# Reading the interface of a minibinder with a bacterial transcriptional regulator

The surface this binder covers is largely hydrophobic, formed by several helices and neighboring β-strands of a transcriptional regulator from Gammaproteobacteria. The 75-residue binder lays its first helix across that surface, pairs its single strand with the target's strands, and makes further contacts through a second helix.

Target sequence: MMSQTFIKKEGIAQSFLARYLLSEQCGNRLKTIELLAKECGLSVGLMQAALKSLEQAQAVGIKRRGRNGSFLSQINHKLLLEYADIGNVVCAMPLPYTRAYEGLASGLKVLCAEIPFYFAHMRGSDIRIECLLNGIYDLAVTSRLAAEQHPENKDLYIALSLDGVVINKFM

Starting binder: RRRRRRRDDERRARRLVRLIIILIFLVESEPDLARAAGVGDGDEEGILLVMQVEDEEDTPIMDRVPRRVLEERRR

Nothing here is measured in a lab: the structures are computed, and each effect is judged by a model's assessment of the interface. Every variant carries mutations in the binder and is compared with the incumbent, the best design up to that point.

## 1. A36L/V39L

Binder Ala36, in the first helix, only grazes target Gly103, Leu104 and Gly107, while Val39, in the following loop, rests on target Leu162 and Asp163. The variant comes out level in the prediction, so the starting design remains the incumbent.

Leu36 reaches target Val110 and Leu111, and Leu39 lies against Ala100 and Leu162. Binder Leu33 and Ala37 each lose a contact, which may offset the added packing.

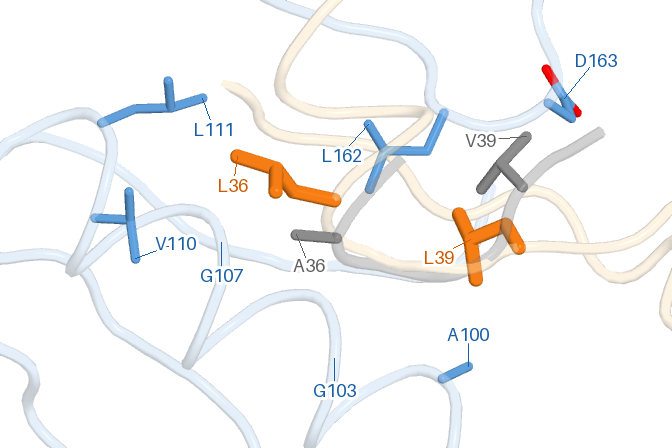
A36L/V39L near target Ala100, Val110, Leu111 and Leu162, with old side chains in gray, new ones in orange and target residues in blue. Only one of the repeated predictions is pictured each time, with dashes for its possible hydrogen bonds; the text goes by what most predictions agree on, which may be fewer bonds.

## 2. Q52N/P66Q

Just past the binder's strand, Gln52 touches target Leu133 and hydrogen-bonds to its backbone. Pro66, in the second helix, sits against target Ser23. Together the mutations are predicted to stabilize the complex, and this variant becomes the incumbent.

The shorter Asn52 keeps the hydrogen bond and adds packing on target Leu132. Gln66 hydrogen-bonds to the backbone of target Ala159, something proline cannot do as a donor. Either change could be responsible.

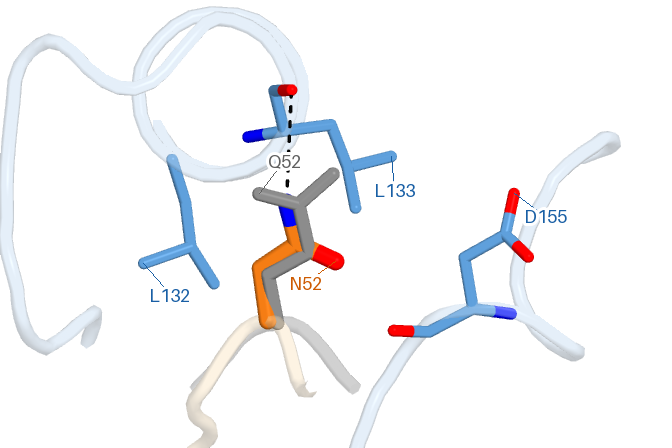
Q52N beside target Leu132, Leu133 and Asp155.

## 3. L26E

Leu26, in the binder's first helix, packs against target Leu139. With glutamate here, the variant comes out far behind in the prediction.

Glu26 only brushes target Ala159, and the whole binder shifts, costing its Arg18 a salt bridge to target Asp138. A carboxylate is expensive to strip of water, so it probably cannot settle into the oily site that leucine fills.

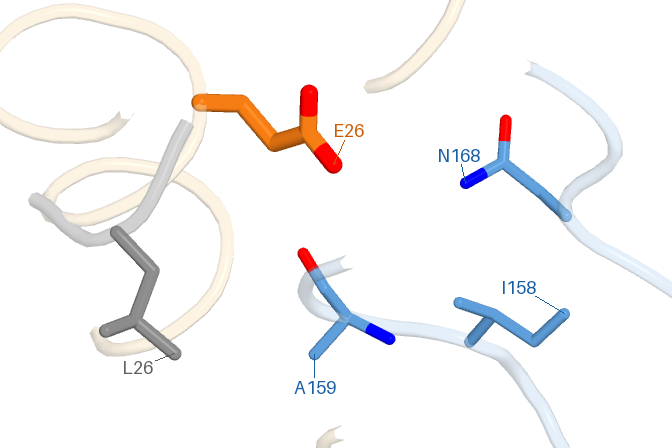
L26E near target Ile158, Ala159 and Asn168, with the old binder overlaid on the new pose.

## 4. G46Y/I47H

At the entrance to the binder's strand, Gly46 makes a backbone hydrogen bond with target Arg144. Ile47 packs on target Tyr101 and Leu162 and pairs with the latter's backbone. The prediction puts this variant behind the incumbent.

Tyr46 loses the bond to Arg144 and scarcely meets the target. His47 retains the backbone pairing but neither packing contact. Both losses are plausible causes, and this variant cannot separate them.

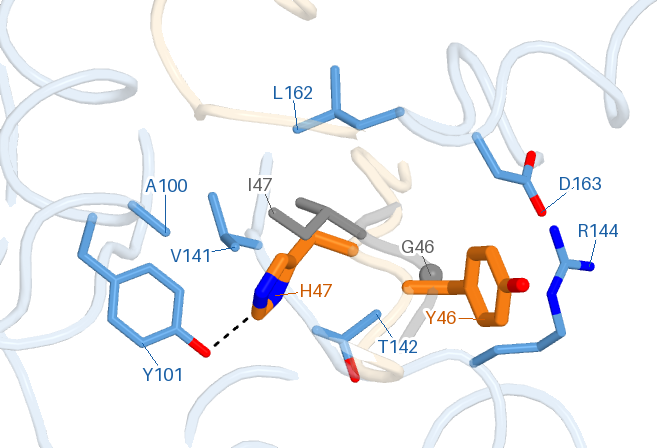
G46Y/I47H among target Tyr101, Thr142, Arg144 and Leu162.

## 5. I47E/E72Y

Binder Ile47 again starts against target Tyr101 and Leu162, whereas Glu72, in the second helix, has no lasting target contact. The pair is predicted to destabilize the complex.

Glu47 touches and hydrogen-bonds to Tyr101 but no longer packs on Leu162, and Tyr72 finds no steady partner. The new hydrogen bond may be poor payment for putting a charge on a hydrophobic patch, although an effect of Tyr72 cannot be excluded.

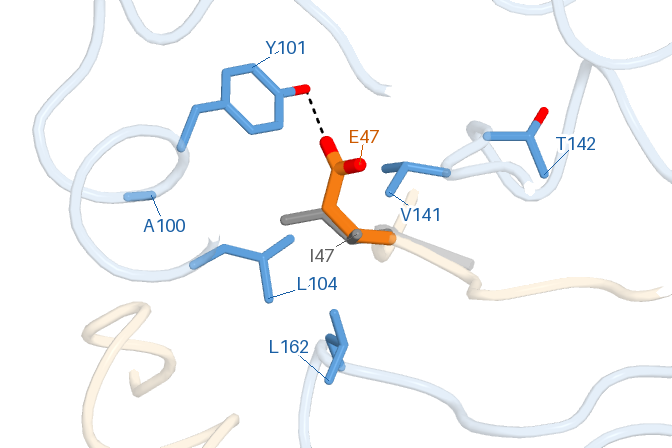
I47E with target Tyr101, Leu104 and Leu162.

## 6. L48S

Leu48, in the binder's strand, pairs with the backbone of target Thr142 and packs against Arg144, Ile158 and Ser161. Serine is predicted to destabilize the complex severely.

The backbone pairing survives, but the side-chain packing disappears, and binder Val50 loses touch with target Ala140 and Ile158. This single mutation suggests that strand pairing needs the support of a sizable nonpolar side chain.

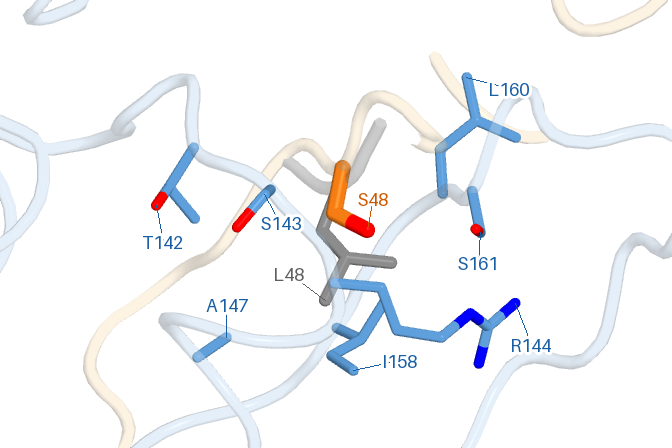
L48S surrounded by target Thr142, Arg144, Ile158 and Ser161.

## 7. I47Y/V53Y

These mutations flank the binder's strand, where Ile47 contacts target Tyr101 and Leu162 and Val53 contacts target Tyr157. In the prediction, the variant falls far behind.

Tyr47 packs on Ala100 and Tyr101 instead of Leu162, and Tyr53 still meets Tyr157. Binder Gly46 loses its bond to target Arg144, and binder Thr59 leaves Tyr157. The rings may be too bulky, though neither is tested alone. All three replacements of Ile47 so far give up packing on Leu162.

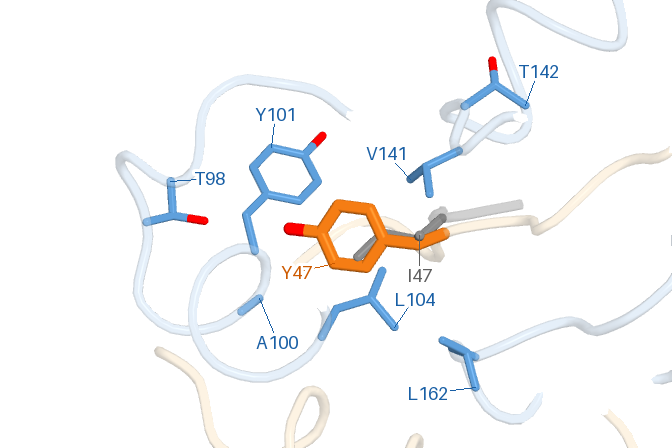
I47Y near target Ala100, Tyr101 and Leu162.

## 8. L23A/E30L

In the binder's first helix, Leu23 lies on target Tyr157 and Ala159, and Glu30 lies on target Leu160. A large destabilization of the complex is predicted.

Ala23 holds no steady target contact, while Leu30 keeps Leu160 and adds Leu162. The gap left at position 23 is the likelier cause, but the two mutations are not isolated.

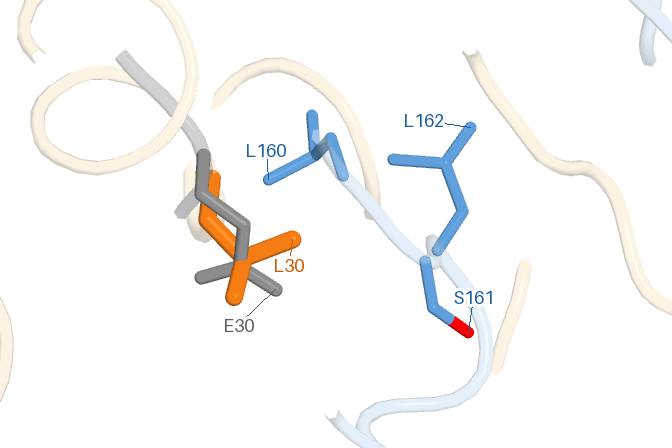
E30L alongside target Leu160, Ser161 and Leu162.

## 9. V39I

In the incumbent, binder Val39 touches target Leu162. Adding one carbon leaves the prediction essentially unchanged, and the mutation is not kept.

Ile39 meets the same leucine. Together with the earlier Leu39 variant, this suggests that the loop accepts several aliphatic side chains without rewarding extra size.

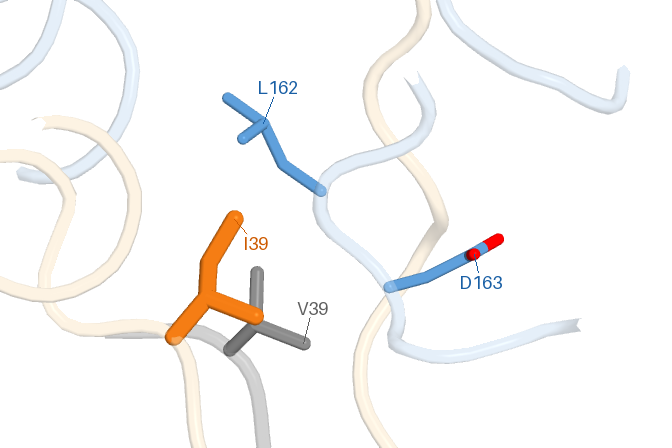
V39I next to target Leu162 and Asp163.

## 10. G46H/Q66G

Binder Gly46 bonds to the backbone of target Arg144, and binder Gln66 to that of target Ala159. The variant comes out about even with the incumbent, which stays in place.

His46 preserves the Arg144 bond, unlike Tyr46, and also packs on target Asp163, so glycine is apparently not required. Gly66 gives up its hydrogen bond and just skims target Phe170. Either that bond matters little or gains elsewhere compensate.

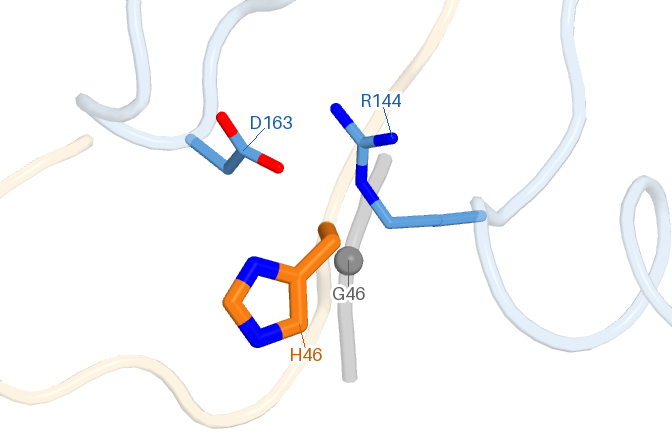
G46H with target Arg144 and Asp163.

## 11. E45L/V53E

Glu45, in the loop before the binder's strand, makes only glancing contact with target Ser143, while binder Val53 packs on target Tyr157. This variant lands far behind in the prediction.

The model cannot place the binder with confidence, so there are no new contacts to interpret. A charge beside Tyr157 may be unwelcome, but Leu45 could also contribute. Both variants that replace Val53 fare badly, each with a second mutation present.

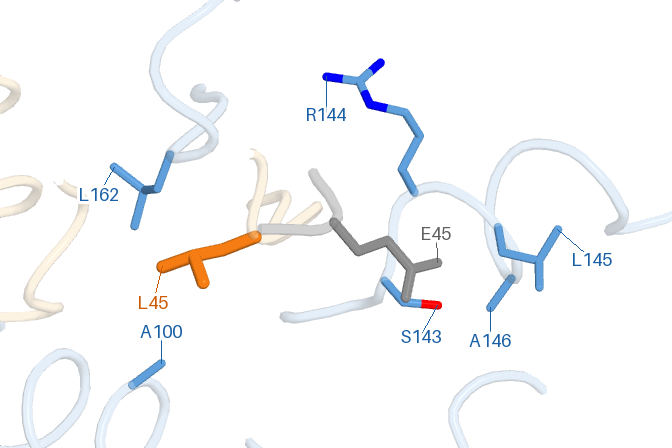
E45L in the vicinity of target Ser143, Arg144 and Leu145.

## 12. I24V

Ile24, in the binder's first helix, touches target Ser23. Shortening it to valine makes no appreciable difference to the prediction, and the incumbent stands.

Val24 has no persistent target contact. A hydrophobic side chain brushing a small polar residue probably contributes little, so its loss is cheap.

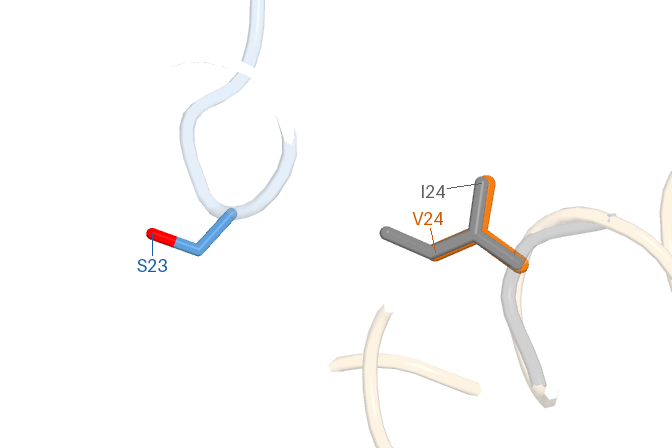
I24V opposite target Ser23.

## 13. E30R

Binder Glu30 rests against target Leu160. Reversing its charge is predicted neither to stabilize nor to destabilize the complex, so glutamate stays.

Arg30 keeps that packing and hydrogen-bonds to the backbone of target Ser161 and Leu162. The position seems indifferent to the sign of the charge, perhaps because both side chains can lay their carbon stems on the leucine. Extra hydrogen bonds need not bring a predicted gain.

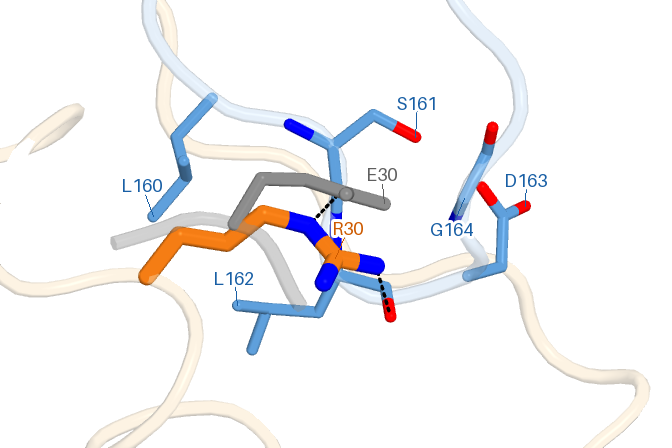
E30R beside target Leu160, Ser161 and Leu162.

## 14. M51V

Met51, in the binder's strand, packs on target Leu139 and Ala159 and pairs with the backbone of Tyr157. The valine variant roughly ties with the incumbent in the prediction and is not carried forward.

Val51 keeps the pairing and the Leu139 contact, and packs on Tyr157 in place of Ala159. Valine is well suited to strands and appears to cover this patch adequately.

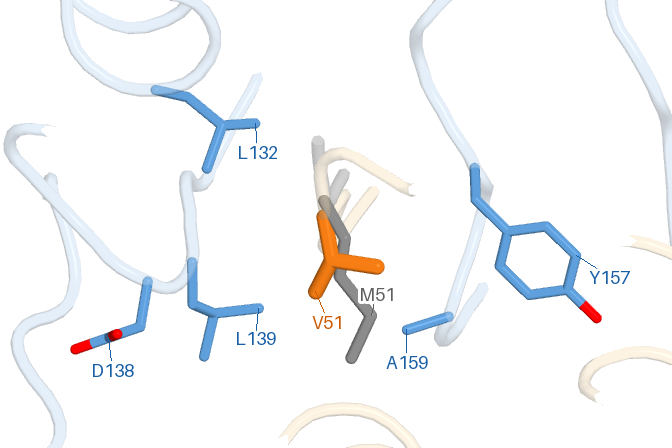
M51V among target Leu139, Tyr157 and Ala159.

## 15. V65T

Val65, in the binder's second helix, has no steady contact with the target. With threonine, the variant comes out ahead in the prediction and becomes the incumbent.

Thr65 makes no steady contact either, so direct interactions do not explain the gain. In the first helix, binder Ile20, Ile22 and Ile24 gain contacts with target Ser23, Asp138 and Leu22, respectively, which may reflect an indirect change in how the binder sits.

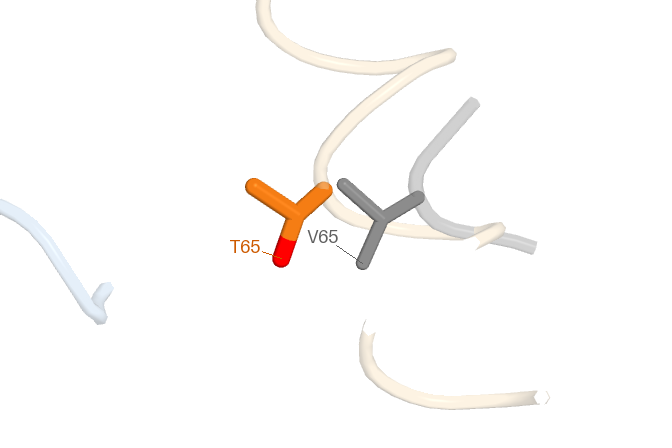
V65T, with no target residue near enough to be drawn.

## 16. V50L/M51V

Binder Val50 nestles among target Leu132, Ala140, Thr142, Leu156, Tyr157 and Ile158, pairing with the backbone of Ala140. Its neighbor Met51 packs on target Leu139 and Ala159. The model predicts that the combination destabilizes the complex.

Both backbone pairings persist. Leu50 keeps Thr142 and Ile158 but trades its other packing partners for target Ile129 and Met171, while Val51 packs on Tyr157 and Ala159. Since M51V alone is neutral on the previous incumbent, V50L is the likelier cause: the pocket seems to suit a compact, β-branched side chain.

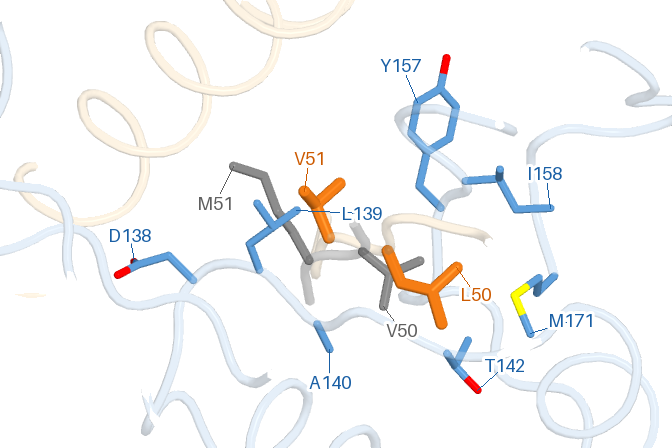
V50L/M51V with target Leu139, Ala140, Thr142, Tyr157, Ile158 and Met171.

## What this target wants from a binder

The best design is variant 15, which carries Q52N/V65T/P66Q. It comes out far ahead of the starting design in the prediction, with a confidently modelled interface.

Final binder: RRRRRRRDDERRARRLVRLIIILIFLVESEPDLARAAGVGDGDEEGILLVMNVEDEEDTPIMDRTQRRVLEERRR

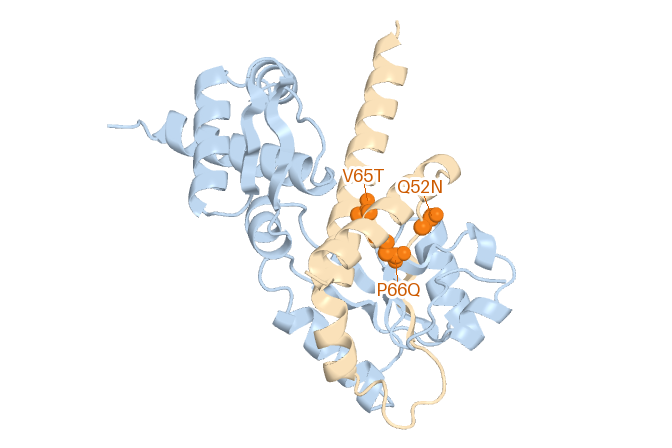
The final complex, with the target in pale blue, the binder in pale orange and the side chains that differ from the start as orange spheres.

The predictions favor a binder strand that pairs with the target's backbone on both sides and fills the adjoining pockets with nonpolar side chains. The clearest evidence is for leucine at binder position 48, against target Arg144, Ile158 and Ser161, and leucine at helix position 26, against target Leu139. Paired mutations also point, less firmly, to keeping binder Ile47 on target Tyr101 and Leu162, Val50 in its pocket, and Leu23 and Val53 on target Tyr157.

Binder position 51 accepts methionine or valine, and positions 24, 30 and 39 tolerate the replacements tried singly. Asn52 and Gln66 are favored as a pair, and Thr65 for reasons that remain unclear.

The predictions argue against putting charges on the hydrophobic patches, shrinking the anchoring leucines, and crowding the strand with bulkier residues. They favor preserving a close nonpolar fit over simply adding contacts or hydrogen bonds.